The target was an HTH arsR-type domain-containing protein from Micrococcales.

Target sequence: MDTVRIVDLTAIFAALANPKRRRILASLREPERHYQPNPGIDMREMGVCVSQVSAHLGVSAATASQFLAQLRDVGLLTSQRIGKFTYYQRNDQQVQAVADAVQSSI

Starting nanobody, numbered sequentially rather than by an antibody scheme: QVQLVESGGGLVQPGGSLRLSCAASRSLSSMVYIGWYRQAPGKERESVASHVRGRPPRYADSVKGRFTISRDNAKNTVYLQMNSLKPEDTAVYYCTTIEEGEDRKSWGQGTQVTVSS

Here is the predicted structure of the unmutated complex.
């Protein structure tokens, strides 16, 4: 179950103040159009792991992991461990909550 | 290996309903992923509904509003409620899970659903 976390706009804006982090979030609307699949994992169901993001953005695994954690820490992504890897999905409810907060508070 | 046994399939008229069950040999609380797939003759197996732990259920566009995935942890059973069934829903339906620590899906043997007048 995705949860809407309390919207802290300052933290949200800080998390989104990087074009590559915004690319991650946007691409996860339709991950199958942007990422190479892992065998046996349907990214529409499960999302993407660090190595897929690293390859997509052309950044190190450490950088990809940091970007994913920054987005998760403010609730814009959720994660689940599958085997040895952590998979990340877009939290559409939180993205909508942010949009609503922006519209109503600034 | 977790054992998954589907039941509840059968023949139903268009507009009818069926509830599929999937009994798991291990606790559903250890599953990070639970899903239902289907395969019609001559077609590729496709995801119908899935539930990743901690997220809302996801449904294929062709079944949204008609199908509901759910679970009963006390009975170690996953369900697929199928309403407003159409001939296009005719397929073998498979239950599938990923347990904590596993990196691939486990599959049941499937149950046939036939929707015909």
């Amino acid at each position: 179950m995705d949860t809407v976390r309390i919207v802290d706009l300052t933290a949200i804006f800080a998390a989104l103040a990087n074009p590559k982090r915004r690319r991650i979030l946007a691409s996860l609307r339709e991950p199958e159009r942007h990422y190479q699949p892992n065998p046996g994992i349907d990214m529409r169901e499960m999302g993407v792991c660090v190595s897929q993001v690293s390859a997509h953005l052309g950044v190190s695994a450490a950088t990809a992991s940091q970007f994913l954690a920054q987005l998760r820490d403010v609730g814009l992504l959720t994660s689940q461990r599958i085997g040895k890897f952590t998979y990340y999905q877009r939290n559409d409810q939180q993205v909508q909550a942010v949009a609503d907060a922006v519209q109503s508070s600034i | 290996q977790v054992q998954l046994v589907e039941s509840g399939g059968g023949l139903v008229q268009p507009g009818g309903s069926l509830r599929l069950s999937c009994a798991a040999s291990r606790s559903l609380s250890s599953m990070v992923y639970i899903g239902w797939y289907r395969q019609a003759p001559g077609k590729e197996r496709e995801s119908v509904a899935s539930h990743v732990r901690g997220r809302p259920p996801r449904y294929a566009d062709s079944v949204k509003g008609r199908f509901t995935i759910s679970r009963d942890n006390a009975k170690n059973t996953v369900y697929l409620q199928m309403n407003s069934l159409k001939p296009e829903d005719t397929a073998v339906y498979y239950c599938t899970t990923i347990e904590e620590g596993e990196d691939r899906k486990s599959w049941g043997q499937g149950t046939q659903v036939t929707v015909s007048s």

All structures and outcomes below are computed predictions, and none was tested experimentally.

Trial 1 mutated binder lysine 105 to arginine in CDR3, where the lysine formed a salt bridge with target Glu45. Relative to the starting design, the first reference, the mutation was predicted to strongly disfavor complex formation. No reliable binding geometry emerged. Because the charge was conserved, the larger guanidinium group may have fitted poorly.

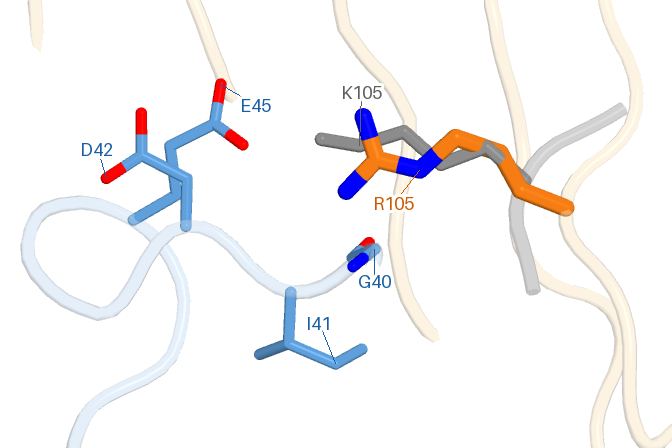
Lysine 105 to arginine, overlaid on the earlier design's pose near target Asp42 and Glu45, with the old side chain gray, the new one orange and target residues blue. These views use one predicted model apiece and draw its polar contacts as dashes; the text goes by what most predictions agree on, which may be fewer bonds.

Trial 2 mutated binder glycine 54 to tyrosine and glycine 101 to leucine. Gly54, in CDR2, shared a backbone hydrogen bond with target Asp2, while Gly101, in CDR3, had no persistent contact. The variant was predicted to bind far worse and was dropped. It could not be placed confidently on the target. Either bulky side chain may have crowded or restricted its loop.

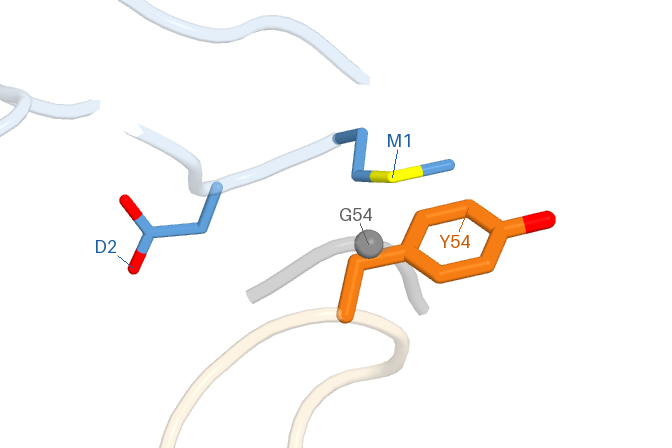
Glycine 54 to tyrosine, with target Met1 and Asp2.

Trial 3 mutated binder arginine 55 to glutamine and proline 56 to asparagine in CDR2. Arg55 hydrogen-bonded to the target Met1 backbone and to Thr78 and Gln89, while Pro56 rested against Met1 and Asp2. The variant was expected to bind more tightly and became the reference. Gln55 still engaged Thr78 and Gln89, and both new residues hydrogen-bonded to Asp2. Replacing proline frees a backbone NH, which may have suited the target's N-terminus, although neither mutation was tried alone.

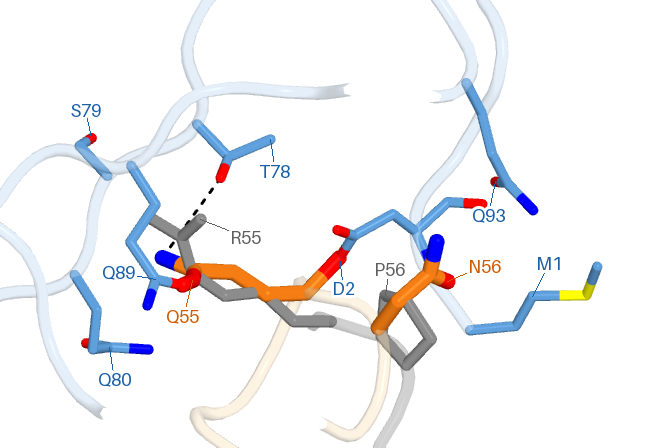
Arginine 55 to glutamine and proline 56 to asparagine, with target Met1, Asp2, Thr78 and Gln89.

Trial 4 mutated binder asparagine 56 to lysine, arginine 58 to lysine and aspartate 103 to glutamate. Asn56 hydrogen-bonded to target Asp2 and Arg58 to the Arg90 backbone, while Asp103, in CDR3, grazed Gly83. Once these mutations were introduced, the modelled interaction weakened sharply, and the reference was retained. No dependable complex was obtained. The lysines may have failed to reproduce the hydrogen-bond geometry of the residues they replaced.

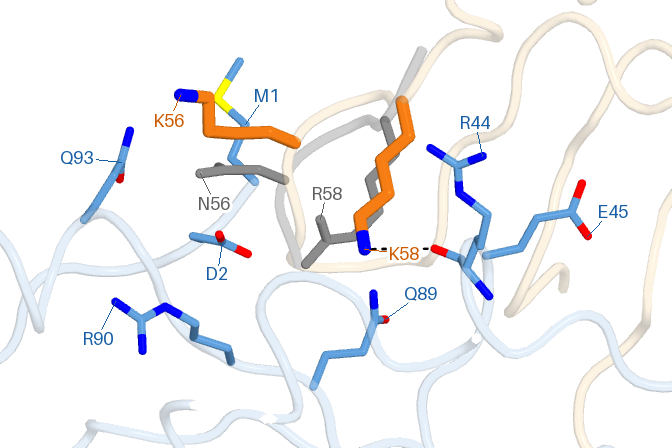
Asparagine 56 to lysine and arginine 58 to lysine, with target Asp2, Arg44, Glu45 and Arg90.

Trial 5 mutated binder tyrosine 33 to phenylalanine, valine 52 to leucine and glutamine 55 to arginine. Tyr33, in CDR1, hydrogen-bonded to target Glu45 and lay against Met46. Val52, in CDR2, contacted Met46 and Gln80, and Gln55 bonded to Asp2, Thr78 and Gln89. Relative to the reference, the combination was predicted to favor complex formation, and it was carried forward.

Phe33 stayed against Glu45 and Met46 without the hydroxyl bond, and Leu52 reached Gln80 and Gln89. Arg55 formed a salt bridge with Asp2 and hydrogen bonds to the Met1 and Arg90 backbones. These gains may have outweighed the loss of binder Arg53's bond to target Gln80 and the approach of binder Arg58 to the like-charged target Arg44.

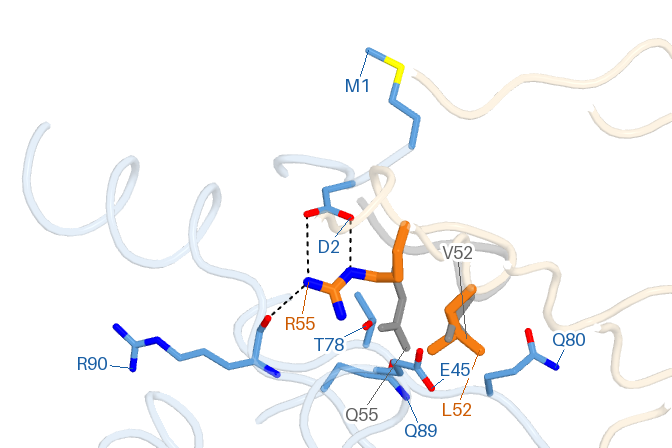
Glutamine 55 to arginine and valine 52 to leucine, with target Asp2, Gln80, Gln89 and Arg90.

Trial 6 mutated binder phenylalanine 33 to leucine, arginine 55 to leucine and aspartate 103 to arginine. Phe33 covered target Glu45 and Met46, Arg55 paired with Asp2, and Asp103 lightly touched Ile82 and Gly83. The variant was dropped, with much poorer predicted binding. Leu33 only brushed Glu45, Leu55 lay against Thr78, Gln89 and Asn91 without polar bonds, and Arg103 contacted Gly83. Losing the aromatic packing, the salt bridge or both probably contributed.

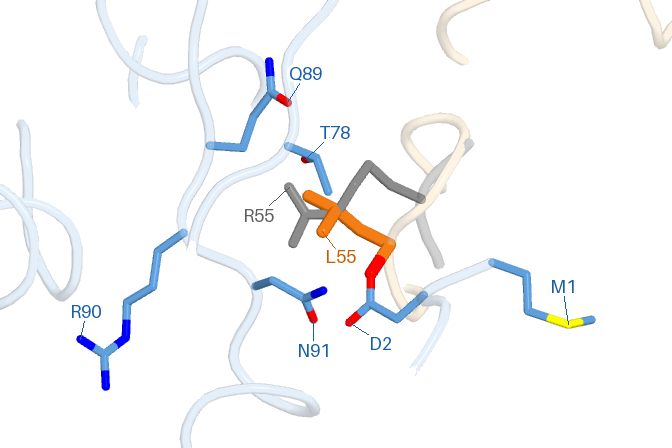
Arginine 55 to leucine, with target Asp2, Thr78, Gln89 and Asn91.

Trial 7 mutated binder glycine 54 to aspartate. The glycine now shared its backbone hydrogen bond with target Met1. The variant was expected to bind more tightly than the reference and replaced it. Asp54 kept that bond. Binder Arg53 gained contact with target Gln80 and Arg55 gained hydrogen bonds to Thr78 and Gln89, while Leu52 left Gln89. Since the aspartate added no contact of its own, it may have acted by adjusting the CDR2 loop.

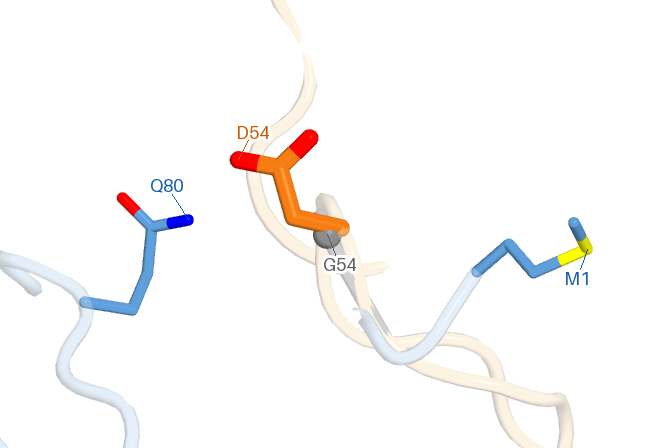
Glycine 54 to aspartate, with target Met1 and Gln80.

Trial 8 mutated binder arginine 53 to alanine and isoleucine 98 to valine. Arg53 leaned on target Gln80, and Ile98, in CDR3, sat against Met46 and Ile82. With both mutations in place, the computed interaction weakened greatly, and the reference stood. The binder found no well-defined position. Both mutations shortened a contacting side chain, so either could have been responsible.

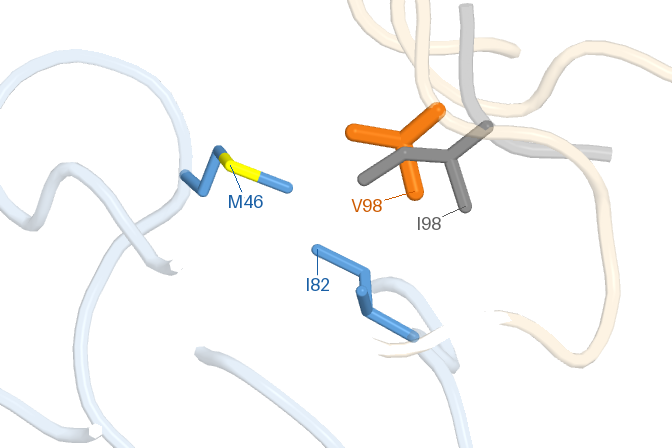
Isoleucine 98 to valine, with target Met46 and Ile82.

Trial 9 mutated binder isoleucine 98 to valine alone, again at the contact with target Met46 and Ile82. Relative to the reference, this was predicted to strongly disfavor complex formation and was not kept. The binding geometry was again unresolved. Valine is only one carbon smaller, suggesting that this hydrophobic patch needed isoleucine's full reach. This mutation could have accounted for trial 8 by itself, leaving the effect of Ala53 unknown.

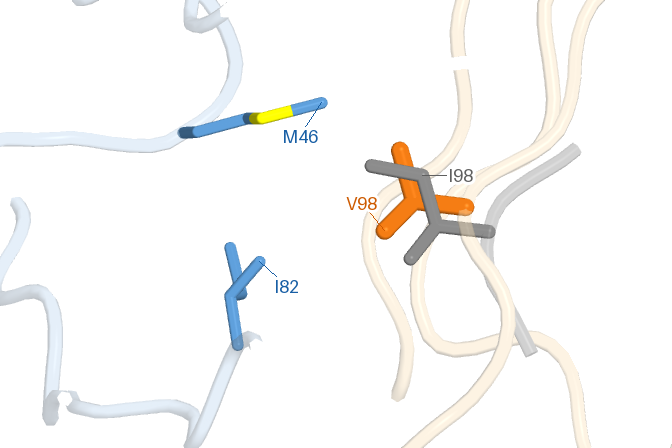
Isoleucine 98 to valine as a single mutation, with target Met46 and Ile82.

Trial 10 mutated binder phenylalanine 33 to valine and arginine 55 to tyrosine. Phe33 contacted target Glu45 and Met46, while Arg55 paired with Asp2 and hydrogen-bonded to Met1, Thr78, Gln89 and Arg90. The variant was predicted to bind far worse and was discarded. No credible complex was modelled. As in trial 6, the ring at 33 and the charge at 55 were removed together, so their roles could not be separated.

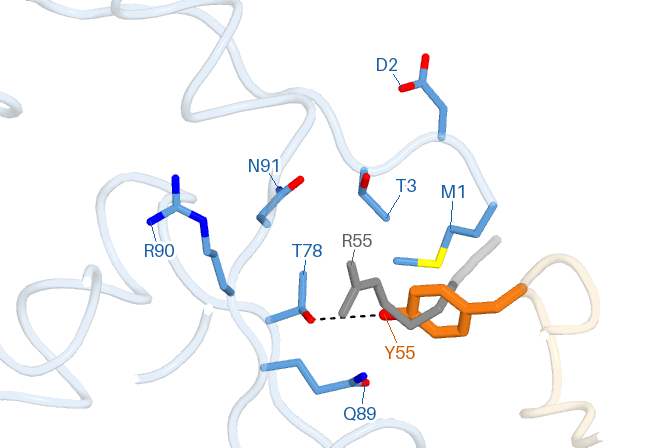
Arginine 55 to tyrosine, with target Asp2, Thr78, Gln89 and Arg90.

Trial 11 mutated binder lysine 105 to leucine. The lysine still formed its salt bridge with target Glu45. The variant was expected to bind more tightly and became the reference. Leu105 nestled against target Gly40 and Met46 and made a backbone hydrogen bond with Gly40. In the binder framework, Tyr37 moved its hydrogen bond from target Glu45 to Asp42, and Ser47 gained contact with Glu45. Nonpolar packing and the new backbone bond apparently outweighed the salt bridge, whereas arginine had offered only a bulkier charge.

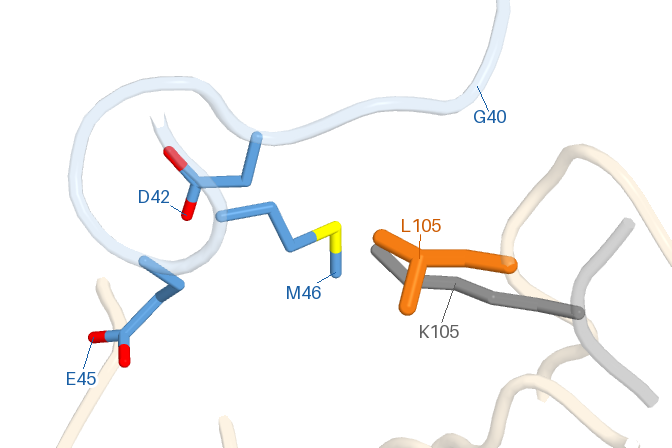
Lysine 105 to leucine, with target Gly40, Asp42, Glu45 and Met46.

Trial 12 mutated binder aspartate 54 to glutamate, at the backbone hydrogen bond to target Met1. After the mutation, the predicted interaction persisted essentially unaltered, and the reference kept Asp54. Glu54 made no lasting target contact, while binder Arg55 gained contact with target Gln89. Either acidic residue thus seemed acceptable, consistent with an indirect role for this side chain.

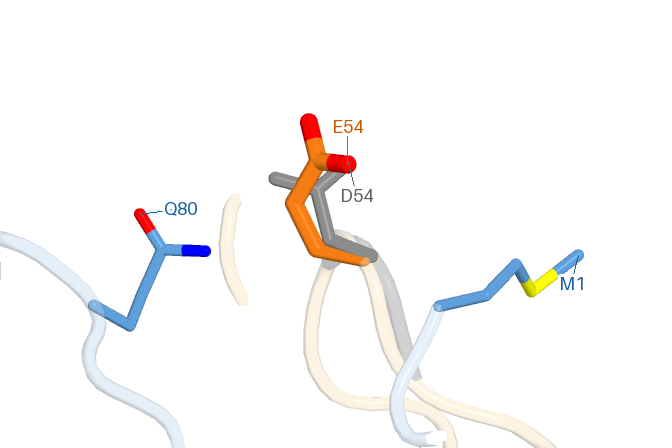
Aspartate 54 to glutamate, with target Met1 and Gln80.

Trial 13 mutated binder serine 50 to lysine, glutamate 102 to glutamine and leucine 105 to serine. Ser50, in CDR2, hydrogen-bonded to target Glu45, Glu102, in CDR3, shared a backbone bond with Gly83, and Leu105 contacted Gly40 and Met46. Relative to the reference, the set was predicted to heavily disfavor complex formation and was rejected. No trustworthy arrangement resulted. Lys50 may have crowded Glu45 despite its complementary charge, or Ser105 may have been too small and polar for Met46.

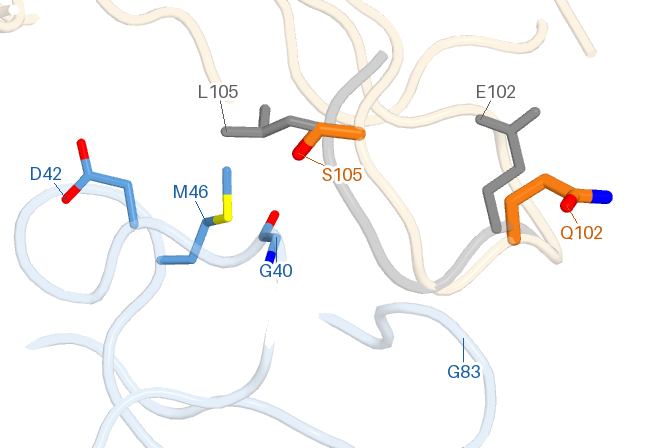
Leucine 105 to serine and glutamate 102 to glutamine, overlaid on the earlier design's pose with target Gly40, Met46 and Gly83.

Trial 14 mutated binder leucine 52 to isoleucine. The leucine was by then resting against target Gln89. The variant was predicted to bind worse and was dropped. Ile52 contacted target Gln80 instead, and binder Val32 and Arg53 lost their contacts with that residue, although Arg55 gained hydrogen bonds to Thr78, Ser79 and Gln80. Branching next to the backbone may have shifted how CDR2 lay on this strand.

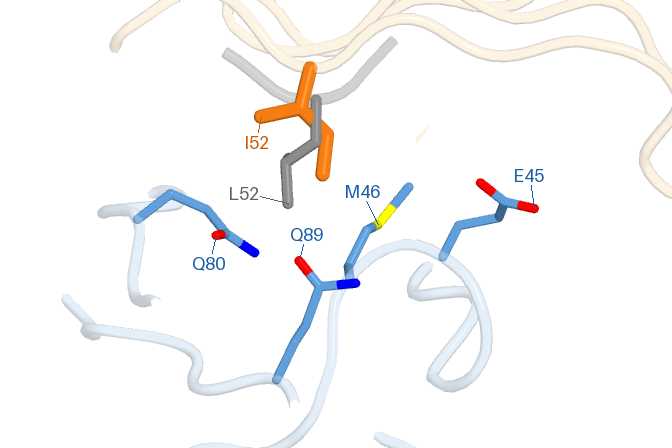
Leucine 52 to isoleucine, with target Gln80 and Gln89.

Trial 15 mutated binder leucine 52 to valine, aspartate 54 to glycine and leucine 105 to lysine, restoring the starting residues. Leu52 touched target Gln89, Asp54 bonded to the Met1 backbone, and Leu105 engaged Gly40 and Met46. The variant was expected to bind much less tightly than the reference, which was retained. Val52 made only glancing contacts, and Gly54 bonded to the Met1 and Asp2 backbones. Lys105 and binder Tyr37 returned to target Glu45, giving up Gly40, Met46 and Asp42. The decline was consistent with undoing the gains of trials 7 and 11.

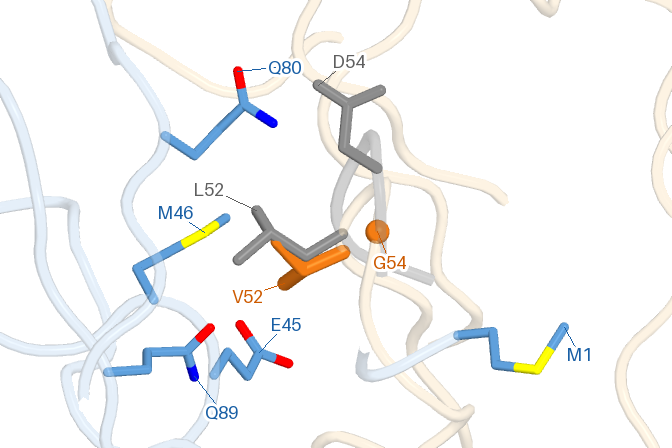
Leucine 52 to valine and aspartate 54 to glycine, with target Met1, Met46, Gln80 and Gln89.

Trial 16 mutated binder arginine 53 to histidine and arginine 55 to methionine. Arg53 lay against target Gln80 and bonded to it through the backbone, while Arg55 paired with Asp2 and bonded to the Arg90 backbone. Once both were replaced, the modelled interaction weakened substantially, and the reference was unchanged. His53 and Met55 only skimmed Gln80, and binder Val32, Leu52 and Asp54 also lost contacts. Removing the arginines together probably loosened CDR2 as a whole.

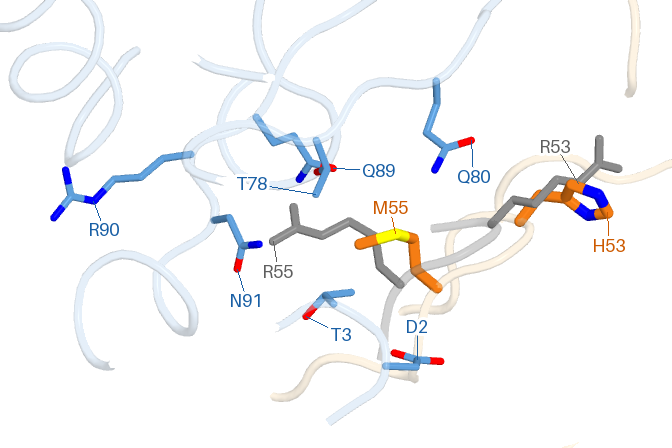
Arginine 55 to methionine and arginine 53 to histidine, with target Asp2, Gln80 and Arg90.

The best design was the trial 11 variant, which carried Phe33, Leu52, Asp54, Asn56 and Leu105 in place of the starting residues. It had a confidently modelled interface and was predicted to bind far better than the starting nanobody.

Final sequence: QVQLVESGGGLVQPGGSLRLSCAASRSLSSMVFIGWYRQAPGKERESVASHLRDRNPRYADSVKGRFTISRDNAKNTVYLQMNSLKPEDTAVYYCTTIEEGEDRLSWGQGTQVTVSS

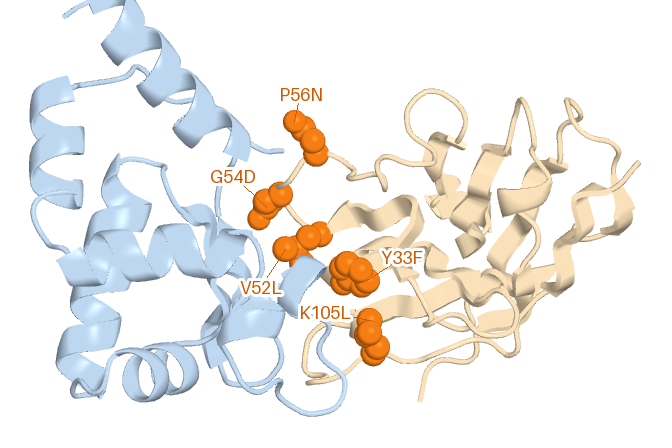
The final complex, with the target pale blue, the binder pale orange and side chains that differ from the start as orange spheres.

Overall, the predictions favored nonpolar packing around target Met46. The clearest evidence came from single mutations in the binder: isoleucine was preferred to valine at 98, against target Met46 and Ile82, and leucine to lysine at 105, against Gly40 and Met46. An aromatic ring at binder position 33 was present in every improved design. Nearby, binder Ser47 and Ser50 hydrogen-bonded to target Glu45, and Tyr37 to Asp42.

At the target's N-terminus and strands, the predictions favored a largely polar CDR2, with Arg53 against target Gln80, an acidic residue at 54, and Arg55 and Asn56 engaging target Asp2. Glutamine also served at 55, and leucine was preferred to isoleucine at 52.

The mutations most clearly disfavored were valine at 98 and arginine at 105, followed by isoleucine at 52. Smaller aliphatic residues at 33, leucine, methionine or tyrosine at 55, tyrosine at 54 and lysine at 50 also appeared best avoided, although each was tried only alongside other mutations.